# Swapping residues in a nanobody against acylphosphatase

The target is an acylphosphatase from Stappiaceae: MTQDPLTVHLLIEGRVQGVGYRAWCAEEAVARDLSGWARNLKTGAVEAVISGPSDTVVDMMDALWHGPALARVTSVSDLEPVEPATGRFTVRETV

The starting binder is a nanobody (VHH): EVQLLESGGGLVQPGGSLRLSCAASGFLFLISFLSWVRQAPGKGPEWVSGIIVSSGKTYYARSVEGRFTISRDNSKNTLYLQMNSLRAEDTAVYYCAKGEKPEGDDEDPKYDHRGQGTLVTVSS

Predicted structure:
């Protein structure tokens, strides 16, 4: 099966702030050569956009359910579709 | 629109088996945590089992562990619950639900959506 590009726009909830989630997310994305970004929301959630080959994005999404050691992820859900991200995965300011 | 449609319930004797199905649509199935939740007459909802769809990692309430098996078919966007060694206390309406993964022994995970349910009656 051909590896089509996939972009996901995600809301990640649980104990996900103050535990190194965004930095961990960026490291995992860079290791997989994925594009996108992650940021904290004032609600306590993490928002992320992840773009790349579909099988690689799926592997990343499974990792997001676990997070770094101190995280306790309770929900990963999709948000409105966005344009594919390109370039280096980044961490954005809290909004 | 998220839709979850359960089927496969029925009347079965103690020790018997049933397989429930849940057809899912309107959301990214592959990234979801999906659960079976049951509600016995006169009782509150009880989380039964869940699965991280992408990896297939499964979770079970202690009351059903070893007897029930959750699974899915990603090509059909369908969640399954194989129920073996059924007991009278398994009698309930069974729902599939999209939402939170239980954290530790969290007794009331929030569900974004659930279906209409399918009735399982275990009776002699």
């Amino acid at each position: 099966m051909t590896q089509d590009p996939l972009t996901v726009h995600l809301l990640i909830e649980g104990r996900v702030q103050g535990v190194g989630y965004r930095a961990w997310c960026a490291e995992e994305a860079v290791a997989r050569d994925l594009s996108g970004w992650a940021r904290n929301l004032k609600t306590g959630a993490v928002e992320a956009v992840i773009s790349g080959p579909s099988d690689t994005v799926v592997d990343m999404m499974d990792a997001l359910w676990h997070g770094p050691a101190l995280a306790r992820v309770t929900s990963v859900s999709d948000l409105e579709p966005v344009e594919p991200a390109t370039g280096r995965f980044t961490v954005r300011e809290t909004v | 629109e998220v839709q979850l449609l359960e089927s496969g319930g029925g009347l079965v004797q103690p020790g018997g088996s049933l397989r429930l199905s849940c057809a899912a649509s309107g959301f990214l199935f592959l990234i979801s945590f999906l659960s079976w939740v049951r509600q016995a007459p006169g009782k509150g909802p009880e989380w039964v089992s869940g699965i991280i769809v992408s990896s297939g990692k499964t979770y079970y309430a202690r009351s059903v562990e070893g007897r029930f098996t959750i699974s899915r078919d990603n090509s059909k966007n369908t969640l399954y619950l194989q129920m073996n060694s059924l007991r009278a206390e398994d009698t309930a309406v069974y729902y599939c639900a999209k939402g939170e993964k239980p954290e530790g022994d969290d007794e009331d995970p929030k569900y974004d959506h659930r279906g209409q349910g399918t009735l399982v009656t275990v009776s002699s």

The site on the target spans helix residues Val58, Met61, Asp62 and Trp65, strand residues Val8, Leu10, Thr74, Val76, Ser77 and Asp78, and loop residues Arg72 and Val73. Numbering runs sequentially along each chain, with no antibody scheme.

All structures and binding outcomes here are computed predictions, not measurements. Each mutant makes one swap in a binding loop (CDR) of the nanobody and is compared with the reference, the best design so far.

## Glu103→Gln

The starting design cannot be placed reliably on the target, so the contacts of its CDR3 residue Glu103 are unknown. What happens when a neutral amide replaces the acid?

Result: The mutant scores about the same, and the reference stays. Its placement is also uncertain, leaving no contacts to interpret.

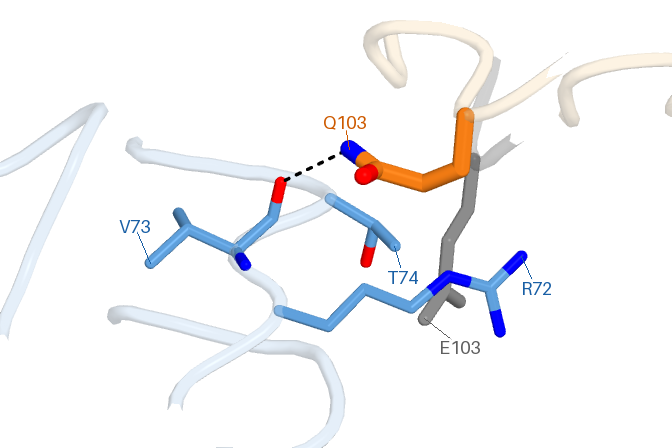
Glu103→Gln near target Arg72, Val73 and Thr74, with the old side chain gray, the new one orange and target residues blue. Dashes in these pictures mark polar contacts in a single prediction; the text follows the consensus of the predictions, so the two can differ.

## Ile31→Asn

The binder's Ile31, in CDR1, likewise has no trustworthy contacts. How does a polar asparagine compare with this branched hydrocarbon?

Result: It scores below the reference and is dropped. The binding geometry remains unresolved and offers no explanation.

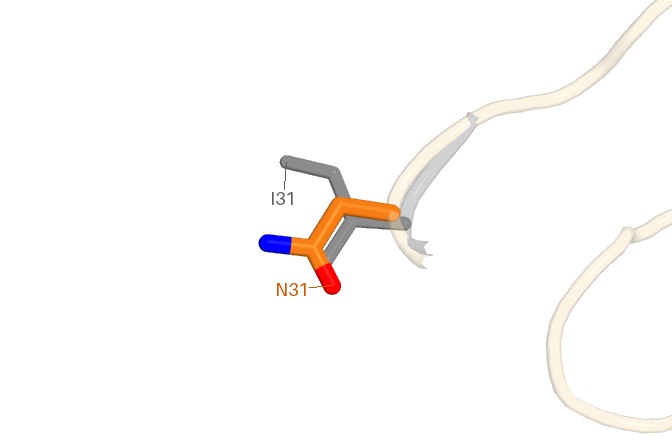
Ile31→Asn, with the old binder laid onto the new pose and no target residue close enough to draw.

## Ile31→Ala

Alanine cuts the same isoleucine, its partners still unknown, down to a methyl group. What does that do?

Result: This mutant is expected to be a stronger binder and becomes the reference. It has a well-defined placement, with the Ala31 backbone hydrogen-bonded to target Trp65. A smaller side chain may let CDR1 settle against the target.

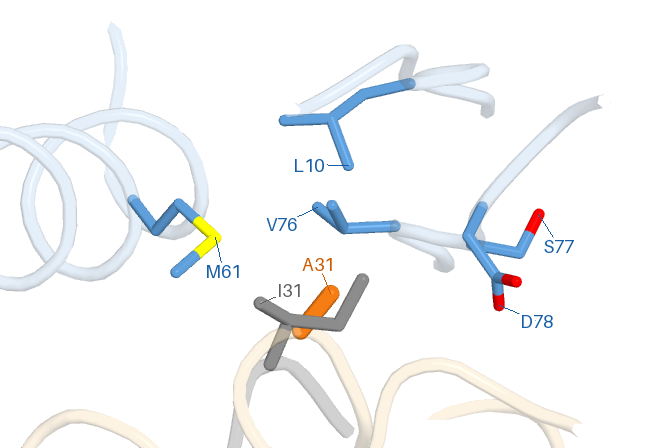
Ile31→Ala among target Leu10, Met61, Val76, Ser77 and Asp78.

## Glu103→Tyr

In the new reference, the binder's Glu103 rests against target Thr74. How does an aromatic tyrosine fare there?

Result: Tyrosine scores above glutamate and is carried forward. It lies against target Arg72, Val73 and Thr74 and hydrogen-bonds to the Val73 backbone. A better fit to this stretch plausibly helps in this design, though that need not mean a ring is required.

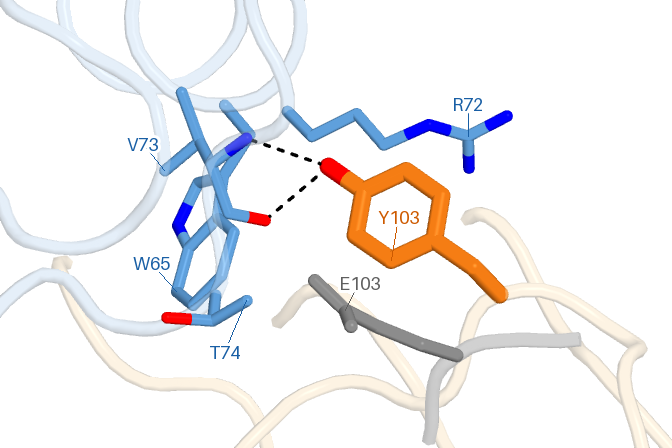
Glu103→Tyr beside target Trp65, Arg72, Val73 and Thr74.

## Phe27→Asp

Phe27, in the binder's CDR1, only grazes target Asp78. What follows if its ring gives way to a short acid?

Result: The mutant scores far below the reference and loses its reliable placement. Repulsion from Asp78 could contribute, as could the loss of a ring that supports the loop's shape.

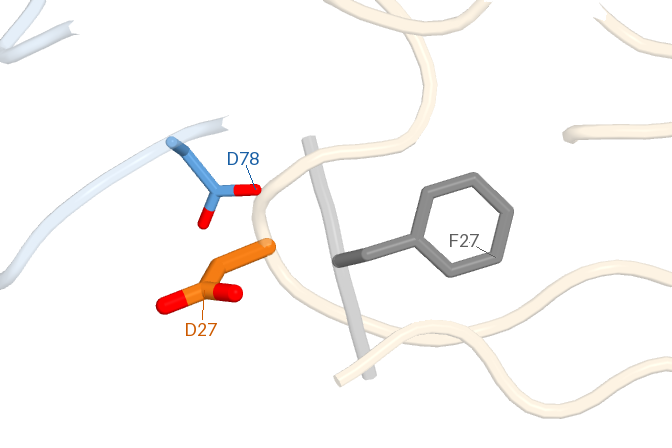
Phe27→Asp laid onto the earlier design's pose, near target Asp78.

## Ala31→Leu

The binder's Ala31 bonds to target Trp65 through its backbone. How does the design respond to leucine's larger hydrophobic surface?

Result: A much weaker binder is expected, so alanine stays. No dependable complex emerges, which suggests that leucine needs more room than the site offers.

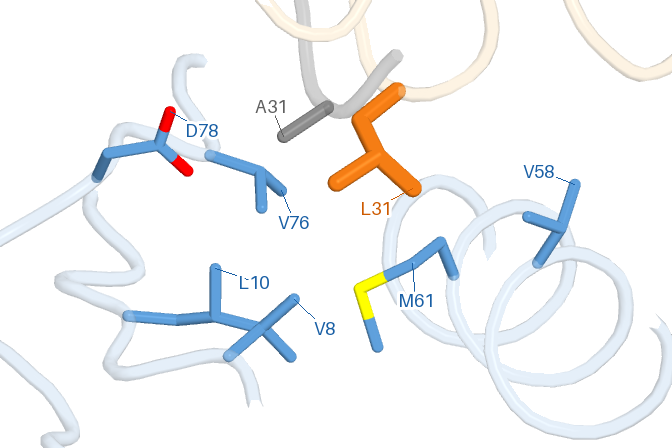
Ala31→Leu among target Val8, Leu10, Val58, Met61, Val76 and Asp78.

## Gly99→Ala

Gly99, in the binder's CDR3, makes only faint contact with target Thr74. What does adding a methyl group do?

Result: The swap scores far below the reference, leaves the placement uncertain and is not kept. So faint a contact explains little. Glycine may permit a backbone shape or tight internal packing that alanine cannot.

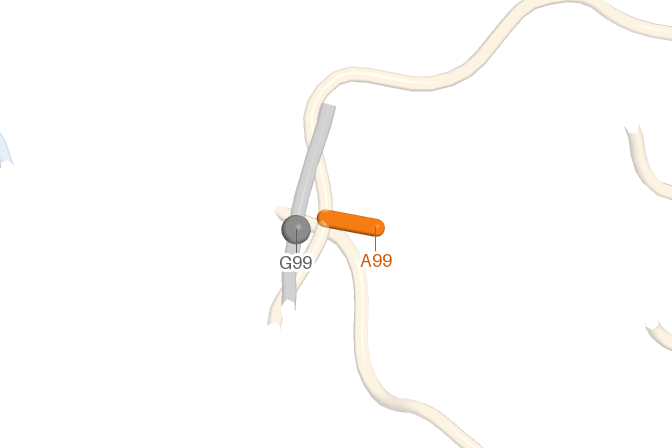
Gly99→Ala, with no target residue close enough to draw.

## Leu28→Ile

The binder's Leu28, in CDR1, sits against target Val8 and Asp78, and its backbone hydrogen-bonds to Asp78. How does its isomer isoleucine compare?

Result: Isoleucine is expected to give a much weaker binder, with no clear docking position. Both residues are hydrophobic, so shape is the likely cause: branching next to the backbone may disturb the packing and the hydrogen bond.

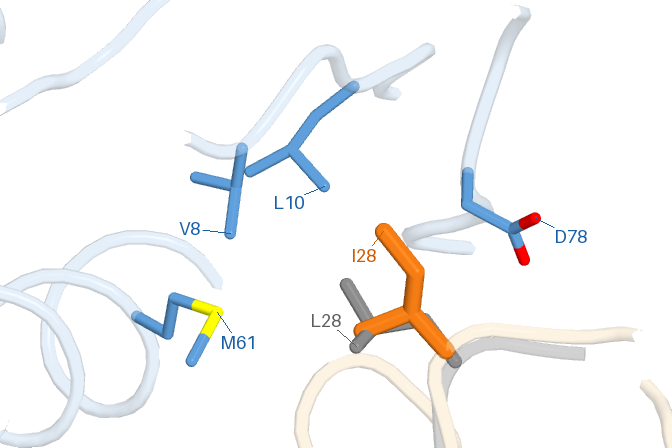
Leu28→Ile near target Val8, Leu10, Met61 and Asp78.

## Leu28→His

Leu28 therefore stays, touching both the target's nonpolar Val8 and its charged Asp78. What does histidine's polar ring do in this mixed setting?

Result: It scores far below leucine and cannot be placed with confidence. A flat, polar ring probably cannot reproduce leucine's fit against Val8.

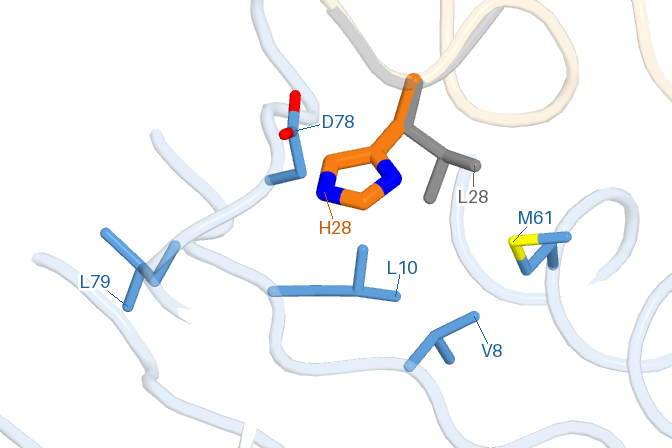
Leu28→His laid onto the earlier design's pose, near target Val8, Leu10, Met61, Asp78 and Leu79.

## Ala31→Lys

The reference still has Ala31 and its backbone bond to target Trp65. With acidic residues in the site, what comes of a long, positive lysine here?

Result: The mutant is expected to be a far weaker binder and has no settled position on the target. Lysine would probably push both bulk and charge into a cramped, largely nonpolar patch.

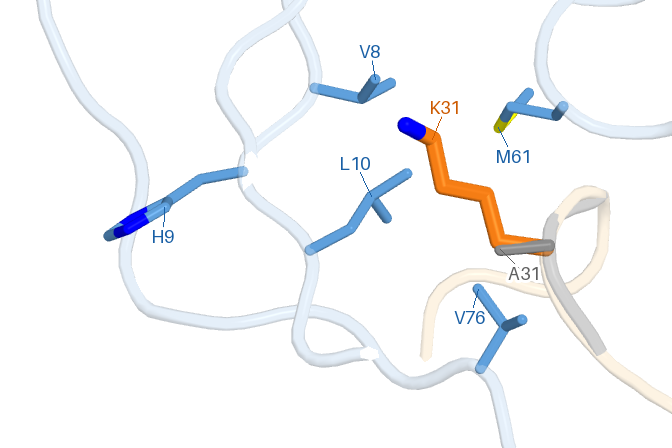
Ala31→Lys laid onto the earlier design's pose, near target Val8, His9, Leu10, Met61 and Val76.

## Phe27→Met

The binder's Phe27 still just brushes target Asp78. How does methionine, hydrophobic but flexible, serve in its place?

Result: Methionine scores far below phenylalanine, which stays. The light contact with Asp78 persists, but the bond from the binder's Ala31 backbone to target Trp65 disappears. Since aspartate also fares poorly, the ring may be shaping CDR1, and the lost bond may be a sign of a shifted loop.

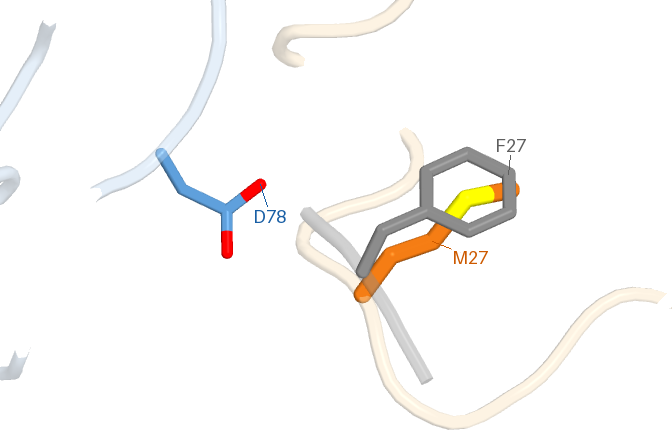
Phe27→Met beside target Asp78.

## Ser32→His

Ser32, in the binder's CDR1, only skims target Trp65 and Val76. What changes with a larger histidine?

Result: A stronger binder is expected, and this mutant becomes the reference. His32 lies against target Ser77 and hydrogen-bonds to both the backbone and the side chain of Asp78. Ala31 loses its backbone bond to Trp65, but histidine's reach to the strand appears to more than compensate.

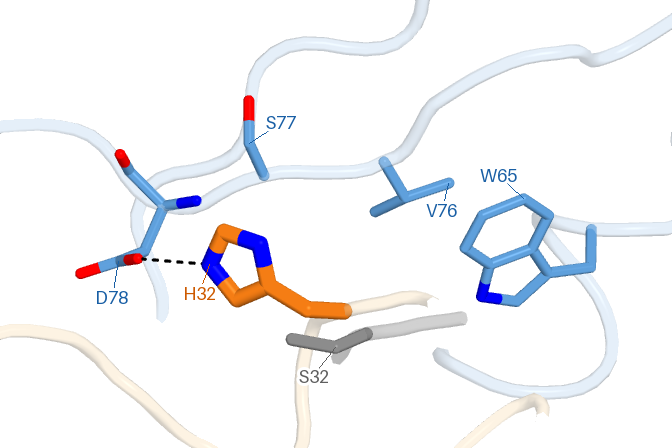
Ser32→His with target Trp65, Val76, Ser77 and Asp78.

## Tyr103→Asp

With His32 in place, the binder's Tyr103 leans on target Arg72. What if a negative charge faces that arginine instead?

Result: The two score about level, and tyrosine stays. Asp103 keeps the contact with Arg72 and forms a salt bridge to it, so charge pairing may make up for the missing ring.

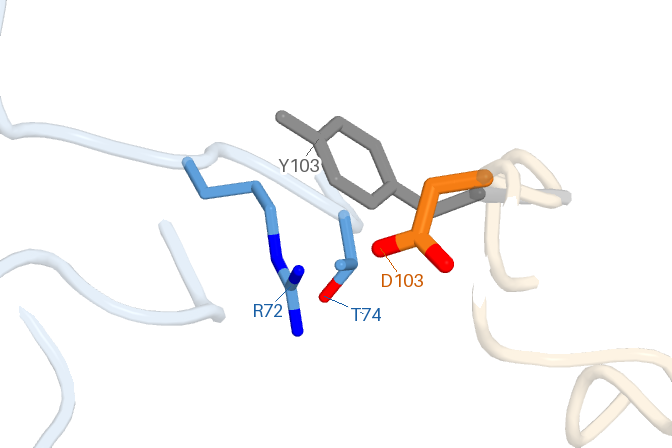
Tyr103→Asp near target Arg72 and Thr74.

## Ala31→Ile

The binder's Ala31 now lightly contacts target Leu10, Met61, Trp65, Val76, Ser77 and Asp78. How does the original isoleucine behave in this setting?

Result: It scores far below the reference. Ile31 presses against Leu10, Met61, Ser77 and Asp78 and restores the backbone bond to Trp65, but the binder's Leu28 loses its packing against Asp78. The extra bulk seems to gain contacts at a neighbor's expense.

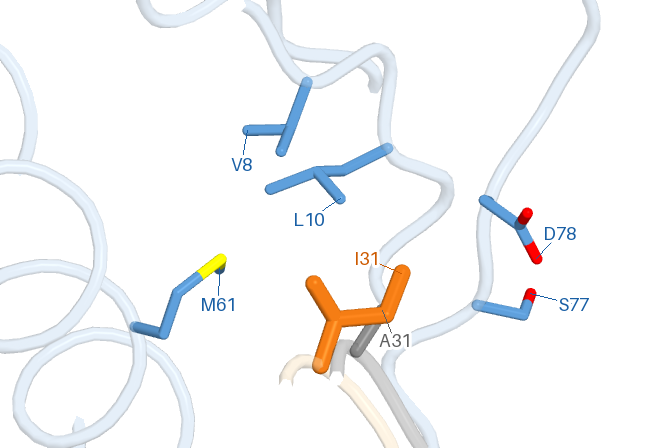
Ala31→Ile among target Val8, Leu10, Met61, Ser77 and Asp78.

## Ala31→Val

Ala31 remains, with the same light contacts across the target's helix and strands. Where does valine, one carbon smaller than isoleucine, fall?

Result: Predicted binding is essentially unchanged, and alanine is retained. Val31 fits against target Leu10, Val76, Ser77 and Asp78, while the binder's Leu28 loses its packing against Val8. Gain and loss may cancel, putting valine near the size limit.

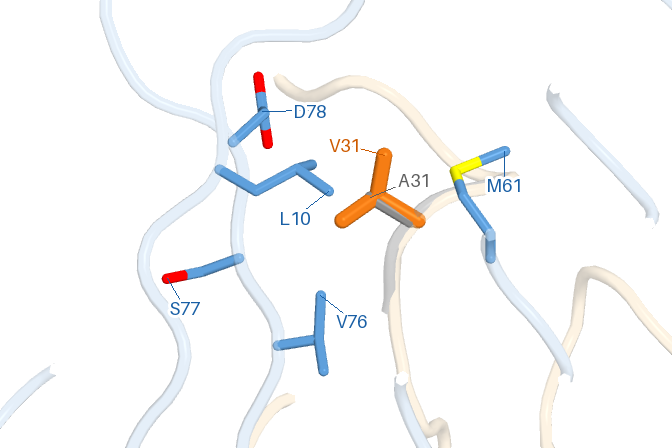
Ala31→Val among target Leu10, Met61, Val76, Ser77 and Asp78.

## Ser54→Ala

Ser54, in the binder's CDR2, rests against target Asp62. What is the effect of removing its hydroxyl?

Result: The mutant scores on a par with the reference, which stays. Ala54 makes glancing contact with target Val58, Met61 and Asp62, and the hydroxyl appears to contribute little.

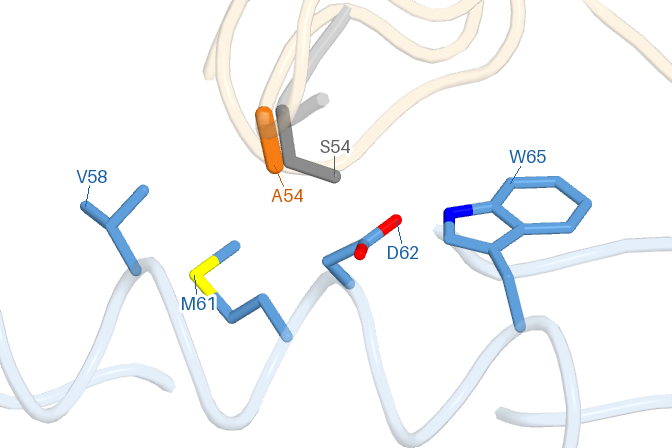
Ser54→Ala near target Val58, Met61, Asp62 and Trp65.

## Ser55→Tyr

Next along CDR2, Ser55 sits against target Asp62 and hydrogen-bonds to it. What happens when tyrosine carries the hydroxyl on a ring?

Result: This is expected to be a much weaker binder, so serine stays. Tyr55 still contacts Asp62, but the hydrogen bond is gone, probably because the hydroxyl now extends too far to meet the acid.

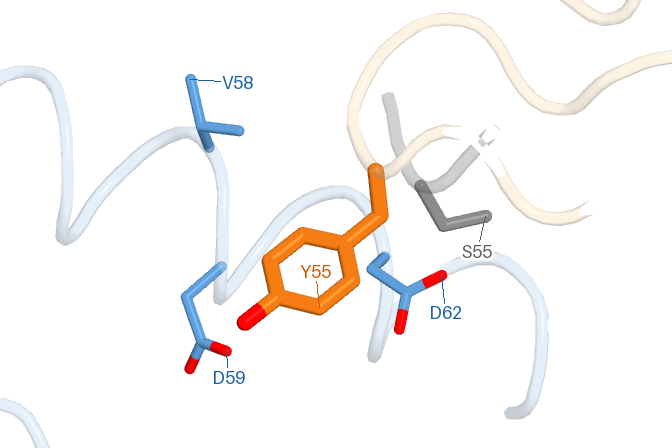
Ser55→Tyr near target Val58, Asp59 and Asp62.

## Tyr103→Trp

The binder's Tyr103 still lies against target Arg72. How does tryptophan's broader ring system compare?

Result: It scores much the same, and tyrosine is kept. Trp103 covers target Arg72, Val73 and Thr74 and hydrogen-bonds to the Val73 backbone. The contacts do not explain why this brings no gain.

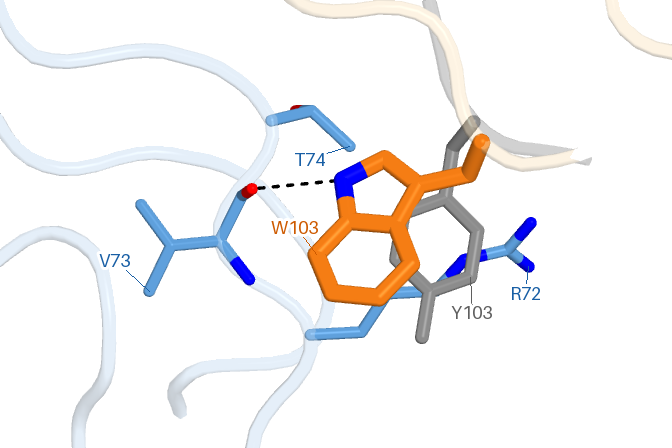
Tyr103→Trp beside target Arg72, Val73 and Thr74.

## Leu28→Asn

The binder's Leu28 retains its packing against target Val8 and Asp78 and its backbone bond to Asp78. What about asparagine, similar in outline but polar?

Result: The mutant scores far below the reference, and its position on the target becomes uncertain. Taken with isoleucine and histidine, this suggests that both leucine's shape and its nonpolar character matter.

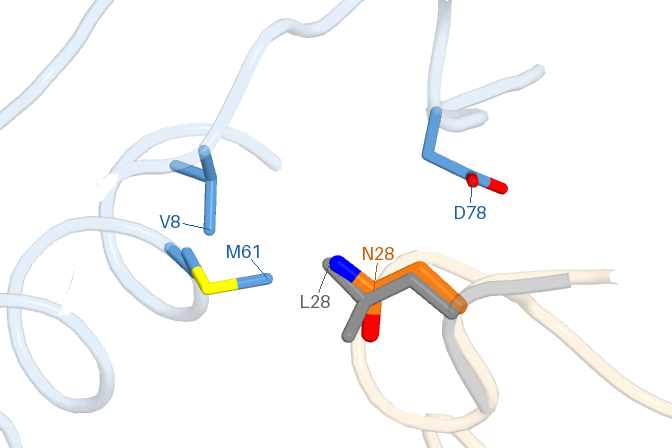
Leu28→Asn laid onto the earlier design's pose, near target Val8, Met61 and Asp78.

## Ile31→Ala, Ser32→His and Glu103→Tyr together

The best design of the series carries these three swaps. It scores far above the starting design, and its interface is predicted with confidence.

Its sequence is: EVQLLESGGGLVQPGGSLRLSCAASGFLFLAHFLSWVRQAPGKGPEWVSGIIVSSGKTYYARSVEGRFTISRDNSKNTLYLQMNSLRAEDTAVYYCAKGEKPYGDDEDPKYDHRGQGTLVTVSS

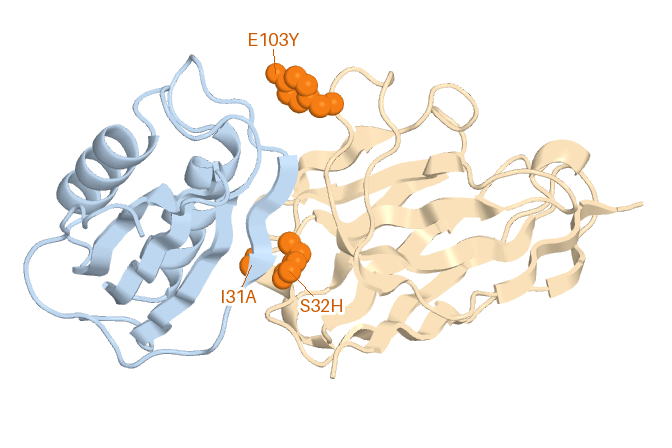
The whole final complex, with the target pale blue, the binder pale orange and the side chains that differ from the start as orange spheres.

## What this target wants from a binder

The predictions favor a CDR1 fitted closely to the target's strands around Asp78. That means leucine at binder position 28, against Val8 and with its backbone bonded to Asp78, and histidine at 32, reaching Ser77 and Asp78. Position 31 does best when small and nonpolar, as alanine or valine. Phenylalanine is favored at 27 despite its slight contact, as is glycine at 99 in CDR3, perhaps because both maintain loop shape.

On the target's helix, the predictions favor serine at binder position 55, hydrogen-bonded to Asp62, while 54 accepts serine or alanine. The binder's Leu30 meets target Val58, and its Phe33, Ile52 and Lys101 gather around target Trp65, with Lys101 also bonding backbone to backbone with Thr74. These four binder positions are not varied here, so their preferences are untested. Binder position 103, facing Arg72, is more tolerant, with tyrosine, tryptophan and aspartate scoring alike.

The predictions disfavor polar residues or anything larger than valine at 31, a bulky ring at 55, and every tested replacement of Phe27, Leu28 or Gly99. They also give no reason to pursue extra contacts that dislodge Leu28.